Antibody variants against Pasteurella multocida PM0489

The surface this antibody Fv covers on the UPF0275 protein PM0489 spans several strands, a helical face and loops rich in aromatic and acidic side chains. All structures and binding effects described here are computed, and none has been measured.

Target sequence: MILSFEYINSFNRLIPICDSCSNYPIGSYVATYIRLFGKNEFEEKGIYDDIVNISIENEFVGFDGIDAFIEGDKVRIGFYLYGKGDEPEDYDPEESEFEIIDRKELIYILKRWKVFIHKPITDPHYQEIIDTKEAYL

Starting design: VH: QVQLVQSGAEVKKPGASVKVSCKAFGYIDLFLFSHWVRQAPGQGLEWVGWIIPYNGGTNYAQKFQGRVTMTRDTSISTAYMELSRLRSDDTAVYYCARPGQDYDDDTDRYYWGQGTMVTVSS VL: DIQMTQSPSSVSASVGDRVTIACRASQSIQKYLNWYQQRPGKAPQLLIYAASSLGSGVPSRFSGSGSGTDFTLTINSLQPEDFATYYCQQTRRFPYTFGGGTKLEIK

Numbering is sequential along each chain. Antibody residues are marked heavy-chain or light-chain, and unmarked residues belong to the target. Each mutant is made from, and compared with, the working design, the best so far.

1. What does heavy-chain Q101E/Y110R in CDR-H3 do alongside light-chain L54Q in CDR-L2? The predicted effect is strongly negative. The hydrogen bond and packing between heavy-chain Tyr110 and Asp64 disappear, as does the light-chain backbone bond to Asn40. The pose shifts, and heavy-chain residue 101 moves from Arg35 to Phe63. Losing the tyrosine is a plausible cause, though it is not isolated.

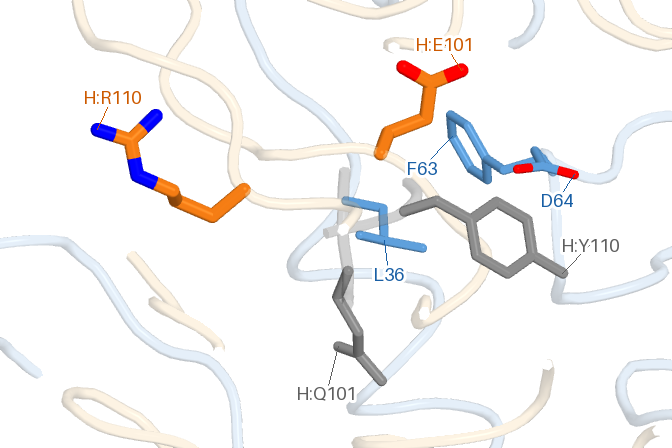
Heavy-chain Q101E/Y110R near Leu36, Phe63 and Asp64, with the old binder laid onto the new pose, old side chains gray, new ones orange and target residues blue. Each close-up shows one of several predicted models, with close polar atoms joined by dashes; a bond that most other predictions lack is treated as absent in the text.

2. How does heavy-chain G57R/Q101I/D106F fare? The calculation favors it, and it becomes the working design. In CDR-H2, heavy-chain Arg57 forms a salt bridge with Glu97 and a hydrogen bond to the Glu95 backbone, where glycine had no side chain to offer. In CDR-H3, heavy-chain Ile101 stays against Arg35, and heavy-chain Phe106 rests on Arg13, which the aspartate only grazed. Both charge pairing and added packing may help.

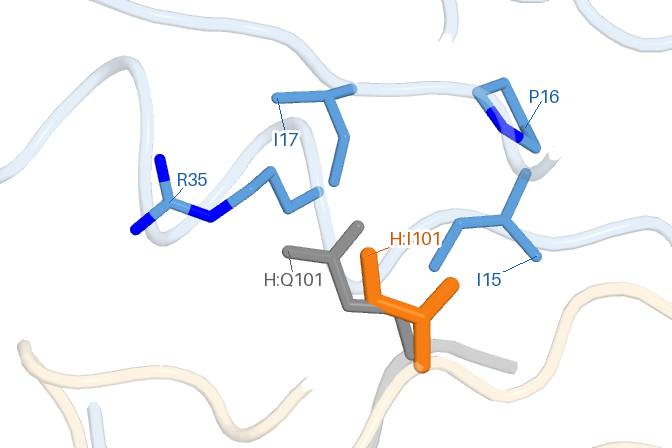
Heavy-chain Q101I beside Ile15, Pro16, Ile17 and Arg35.

3. What follows from heavy-chain F31H/I52D with light-chain F94P? This mutant is strongly disfavored. In CDR-H2, heavy-chain residue 52 trades nonpolar contact with Phe79 for a salt bridge to Arg35. In CDR-H1, heavy-chain residue 31 leaves Tyr24 and Ser28 for Ile8 and Ile15, while light-chain residue 94 in CDR-L3 leaves Tyr80. The antibody docks differently, perhaps because a charge suits the Phe79 patch poorly.

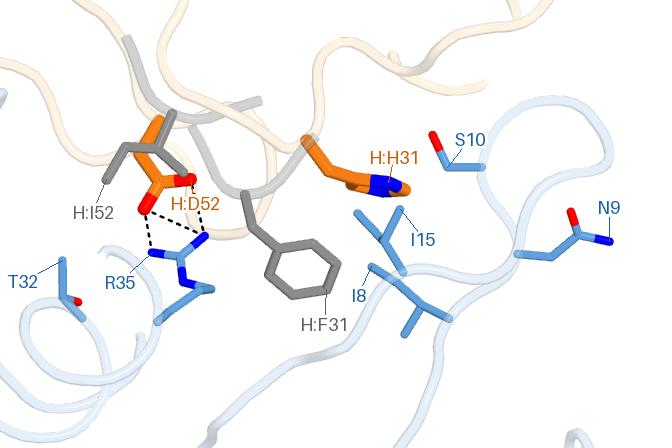
Heavy-chain F31H/I52D near Ile8, Ile15 and Arg35, with the old binder overlaid on the new pose.

4. How does heavy-chain F31L combine with light-chain Q30S/Y32S in CDR-L1? The predicted effect is large and negative. Light-chain Tyr32 lay against Gly62 and Asp67 and hydrogen-bonded to both, whereas the short serine only brushes Phe60. Light-chain Ser30 keeps its Phe60 contact, but heavy-chain Leu31 exchanges Tyr24 for Thr32. Light-chain Arg92 also loses its salt bridge to Asp67, so the cost may be shared among several sites.

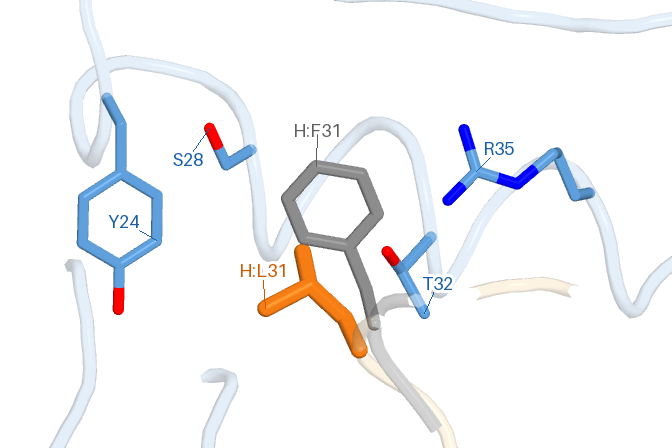
Heavy-chain F31L among Tyr24, Ser28, Thr32 and Arg35.

5. What about heavy-chain L30I with light-chain Y32H/F94P? It is slightly favored, and all three edits are carried forward. Light-chain His32 preserves the Asp67 hydrogen bond while giving up Gly62. Light-chain Pro94 stays against Tyr80, which heavy-chain Trp50 now also touches and hydrogen-bonds, possibly explaining the small gain. Heavy-chain residue 30, in CDR-H1, has no lasting target contact before or after.

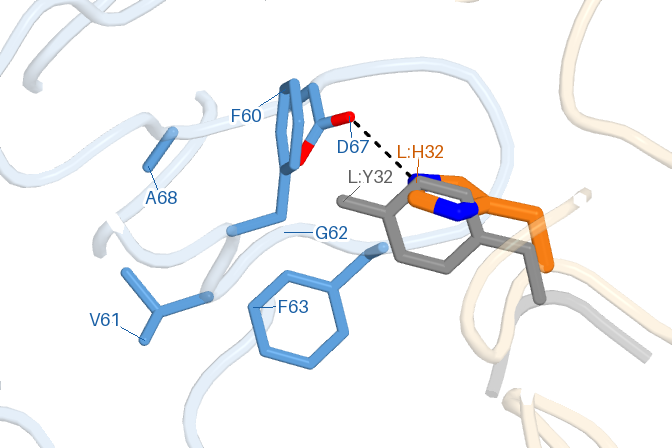
Light-chain Y32H near Phe60, Gly62 and Asp67.

6. Where does heavy-chain F33I/Y103L with light-chain P94N lead? The calculation strongly disfavors it. The pose shifts, with heavy-chain residue 103 in CDR-H3 moving from Pro16 and Ile117 to Phe11 and Arg13. Heavy-chain Ile33 in CDR-H1 keeps Phe79 but loses Gly65, and light-chain Asn94 lets go of Tyr80. Smaller or more polar side chains may fit these patches less snugly.

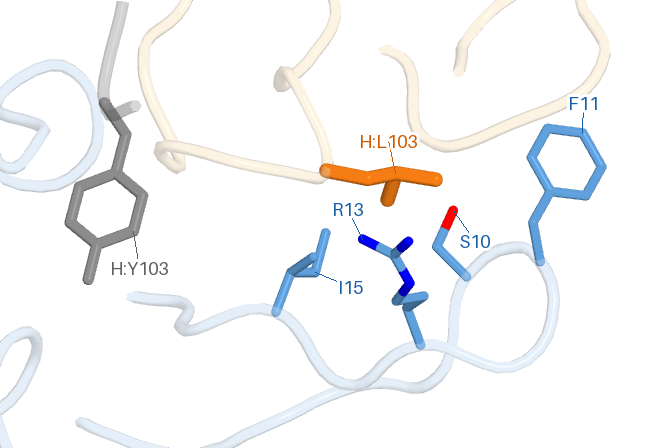
Heavy-chain Y103L near Phe11, Arg13 and Ile15, with the old binder overlaid on the new pose.

7. What happens with heavy-chain F31L/R57K and light-chain H32S? The predicted effect is strongly negative. Heavy-chain Lys57 retains the Glu97 salt bridge, so suspicion falls on the other edits. Heavy-chain Leu31 leaves Tyr24 for Thr32 and Arg35, and light-chain Ser32 lacks the histidine's bond to Asp67. Their contributions cannot be separated here.

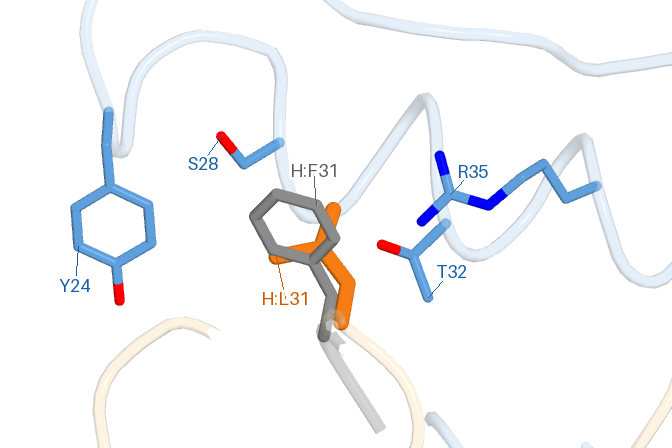
Heavy-chain F31L with Tyr24, Thr32 and Arg35.

8. How does heavy-chain F31H/D108Y/R109K compare? Its predicted effect is positive, making it the working design. In CDR-H3, heavy-chain Tyr108 replaces an unengaged aspartate, lies against Leu36, Phe63 and Asp64, and hydrogen-bonds to Asp64. A ring tipped with a hydroxyl suits such a mixed nonpolar and acidic patch. Heavy-chain His31 leaves Tyr24 to bond with Ser28 and touch Thr32. These gains apparently outweigh losing the Glu41 salt bridge and Leu36 contacts of heavy-chain Arg109, which lysine does not replace.

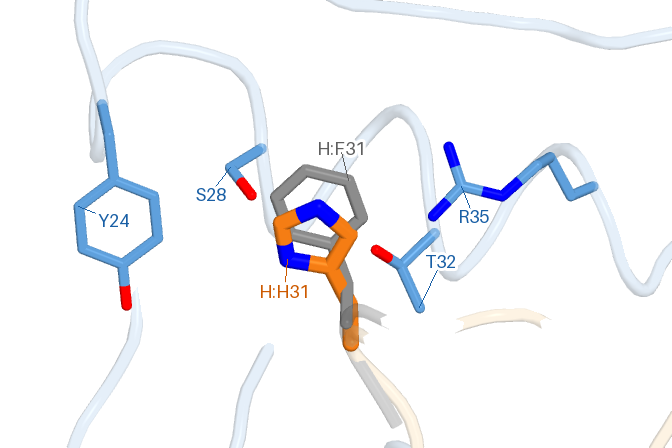
Heavy-chain F31H beside Tyr24, Ser28 and Thr32.

9. What comes of heavy-chain W50L/Y103N with light-chain R93I? The prediction is about level, so the working design stays. Heavy-chain Leu50 in CDR-H2 cannot hydrogen-bond to Tyr80 and only grazes it. Heavy-chain Asn103 keeps Ile15 but loses Pro16 and Arg13, and light-chain Ile93 in CDR-L3 leaves Pro88. New contacts from heavy-chain Phe33 to Gly65 and Tyr80 may compensate.

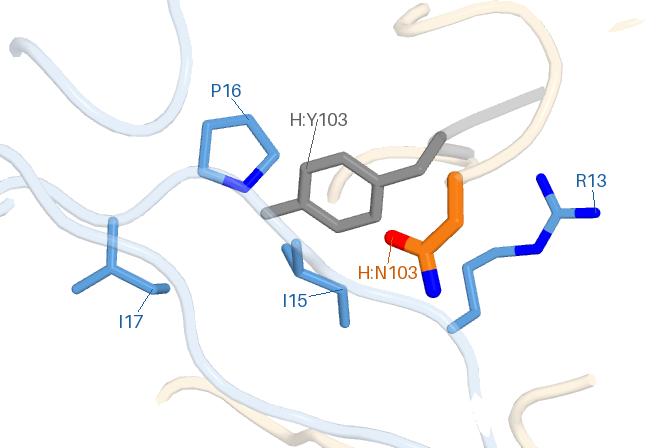
Heavy-chain Y103N near Arg13, Ile15 and Pro16.

10. How is heavy-chain R57I/D105Y with light-chain R92K judged? It is neither favored nor disfavored, and is not kept. Light-chain Lys92 in CDR-L3 preserves the Tyr82 contact and the bond to the Leu81 backbone, while heavy-chain residue 105 in CDR-H3 only skims Lys39 either way. Heavy-chain Ile57 gives up the Glu97 salt bridge, suggesting that this charge pair is dispensable here.

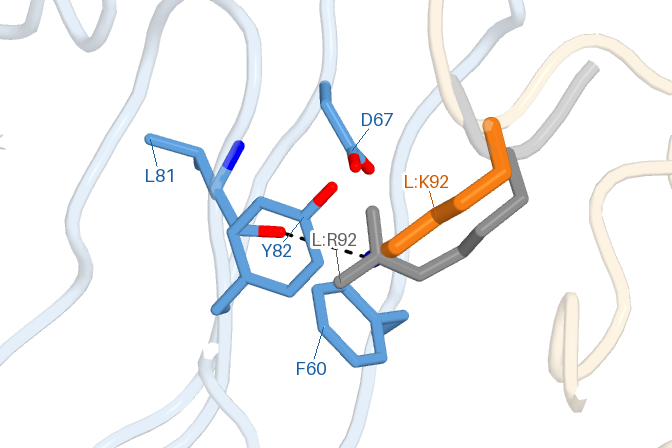
Light-chain R92K among Phe60, Asp67, Leu81 and Tyr82.

11. What does heavy-chain D104W/F106L do with light-chain R93L? The calculation slightly disfavors it. Heavy-chain Trp104 in CDR-H3 lies against Arg13 but cannot pair with its charge as aspartate did, a possible source of the penalty. Heavy-chain Leu106 also loses Pro16, and light-chain Leu93 moves from Pro88 to Tyr82.

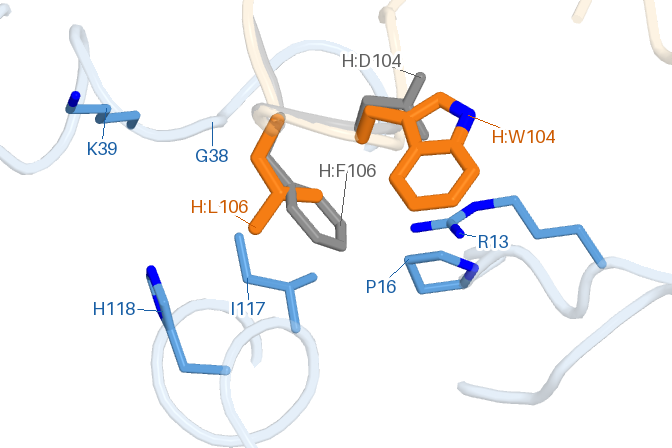
Heavy-chain D104W/F106L near Arg13, Pro16, Lys39 and Ile117.

12. What is the effect of heavy-chain H31L/R57K/F106L? Essentially none is predicted, and the working design stands. Heavy-chain Leu31 replaces the Ser28 hydrogen bond with packing along Ser28, Tyr29 and Thr32, perhaps an even trade. Heavy-chain Lys57 still pairs with Glu97, and heavy-chain Leu106 holds Ile117 and Lys39. Leucine at heavy-chain position 31, present in mutants 4 and 7, is thus tolerated in this setting.

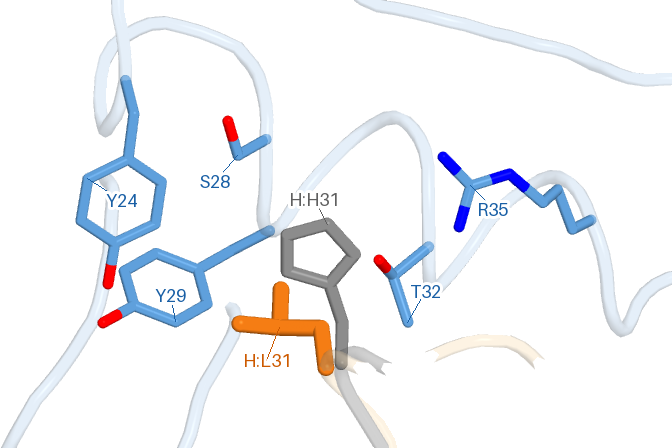
Heavy-chain H31L beside Ser28, Tyr29 and Thr32.

13. How does heavy-chain F106L fare with light-chain Q30S/H32S? The predicted effect is neutral, and the edits are set aside. Heavy-chain Leu106 keeps the backbone-to-backbone bond with Lys39, which needs no aromatic ring. Light-chain Ser32 loses Phe60 and Asp67, but light-chain Ser30 swaps Phe60 for a hydrogen bond to Glu59, possibly offsetting the loss.

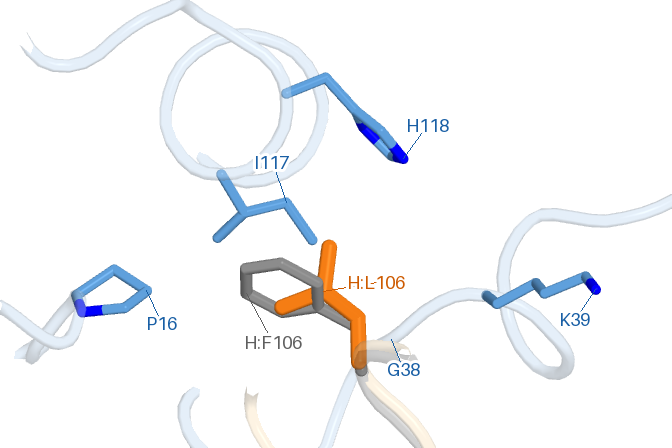
Heavy-chain F106L with Pro16, Lys39 and Ile117.

14. What results from heavy-chain I101L with light-chain H32S/P94F? The mutant is disfavored by the calculation. Heavy-chain Leu101 keeps Leu36 and adds Gly38, light-chain Phe94 still meets Tyr80, and light-chain Ser32 again loses Phe60 and Asp67. Since that serine is tolerated in mutant 13, the local contacts give no clear explanation. Losses elsewhere, including heavy-chain Phe33 against Phe79, may contribute.

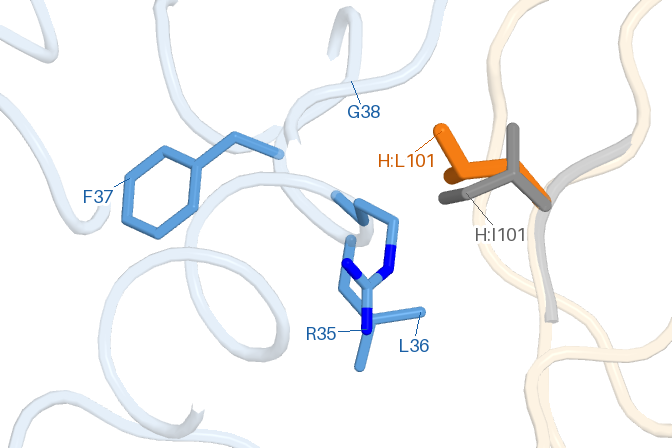
Heavy-chain I101L near Arg35, Leu36 and Gly38.

15. What about heavy-chain F106M with light-chain T91Y/R92I? The prediction hardly moves, and the edits are not adopted. Flexible heavy-chain Met106 covers Pro16 and Ile117 as phenylalanine did. In CDR-L3, light-chain Tyr91 adds Phe63 to its Asp64 contact, while light-chain Ile92 keeps Phe60 but loses Leu81 and Tyr82. The gains and losses may cancel.

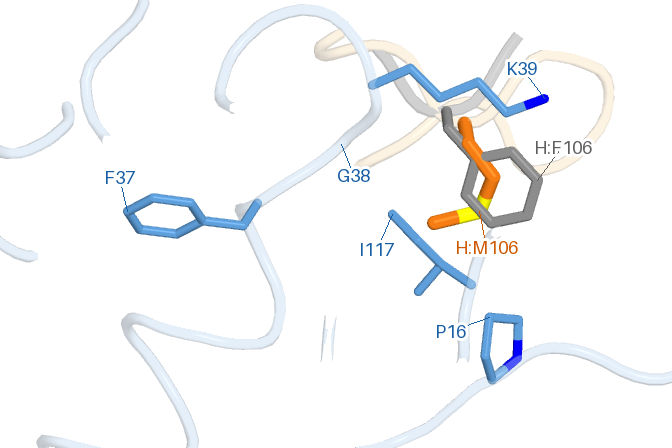
Heavy-chain F106M among Pro16, Lys39 and Ile117.

The best design overall is mutant 8, which the calculation strongly favors over the start. It carries heavy-chain L30I/F31H/G57R/Q101I/D106F/D108Y/R109K and light-chain Y32H/F94P.

Final design: VH: QVQLVQSGAEVKKPGASVKVSCKAFGYIDIHLFSHWVRQAPGQGLEWVGWIIPYNGRTNYAQKFQGRVTMTRDTSISTAYMELSRLRSDDTAVYYCARPGIDYDDFTYKYYWGQGTMVTVSS VL: DIQMTQSPSSVSASVGDRVTIACRASQSIQKHLNWYQQRPGKAPQLLIYAASSLGSGVPSRFSGSGSGTDFTLTINSLQPEDFATYYCQQTRRPPYTFGGGTKLEIK

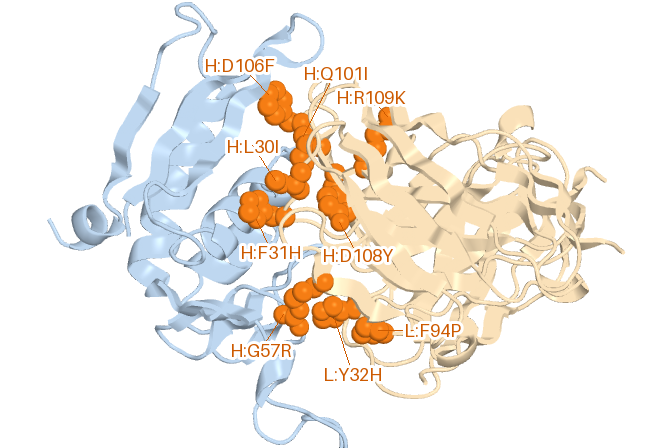
The final complex, with the target pale blue, the antibody pale orange and side chains that differ from the start as orange spheres.

Because every mutant combines edits, the preferences of single positions remain inferences. At the center of the site, the predictions favor tyrosines at heavy-chain 108 and 110, both bonding to Asp64, with nonpolar heavy-chain residues 32, 33, 52 and 101 covering Leu36 and Phe79. Along the strands, the favored design has heavy-chain Tyr27 against Ile8, Ile15 and Ile17, and an acid at heavy-chain 104 facing Arg13. Heavy-chain 106 suits a sizable nonpolar side chain near Ile117, whether phenylalanine, leucine or methionine.

A positive charge at heavy-chain 57 for Glu97, histidine at heavy-chain 31 for Ser28 and a hydrogen-bonding ring at light-chain 32 for Asp67 all appear in favored mutants, though each is replaceable in some settings. The predictions argue against combinations that put charges at heavy-chain 52, 101 or 110, shrink heavy-chain 33 and 103 together, or pair leucine at heavy-chain 31 with serine at light-chain 32. They also favor preserving the pose, since every mutant that moves it is strongly disfavored.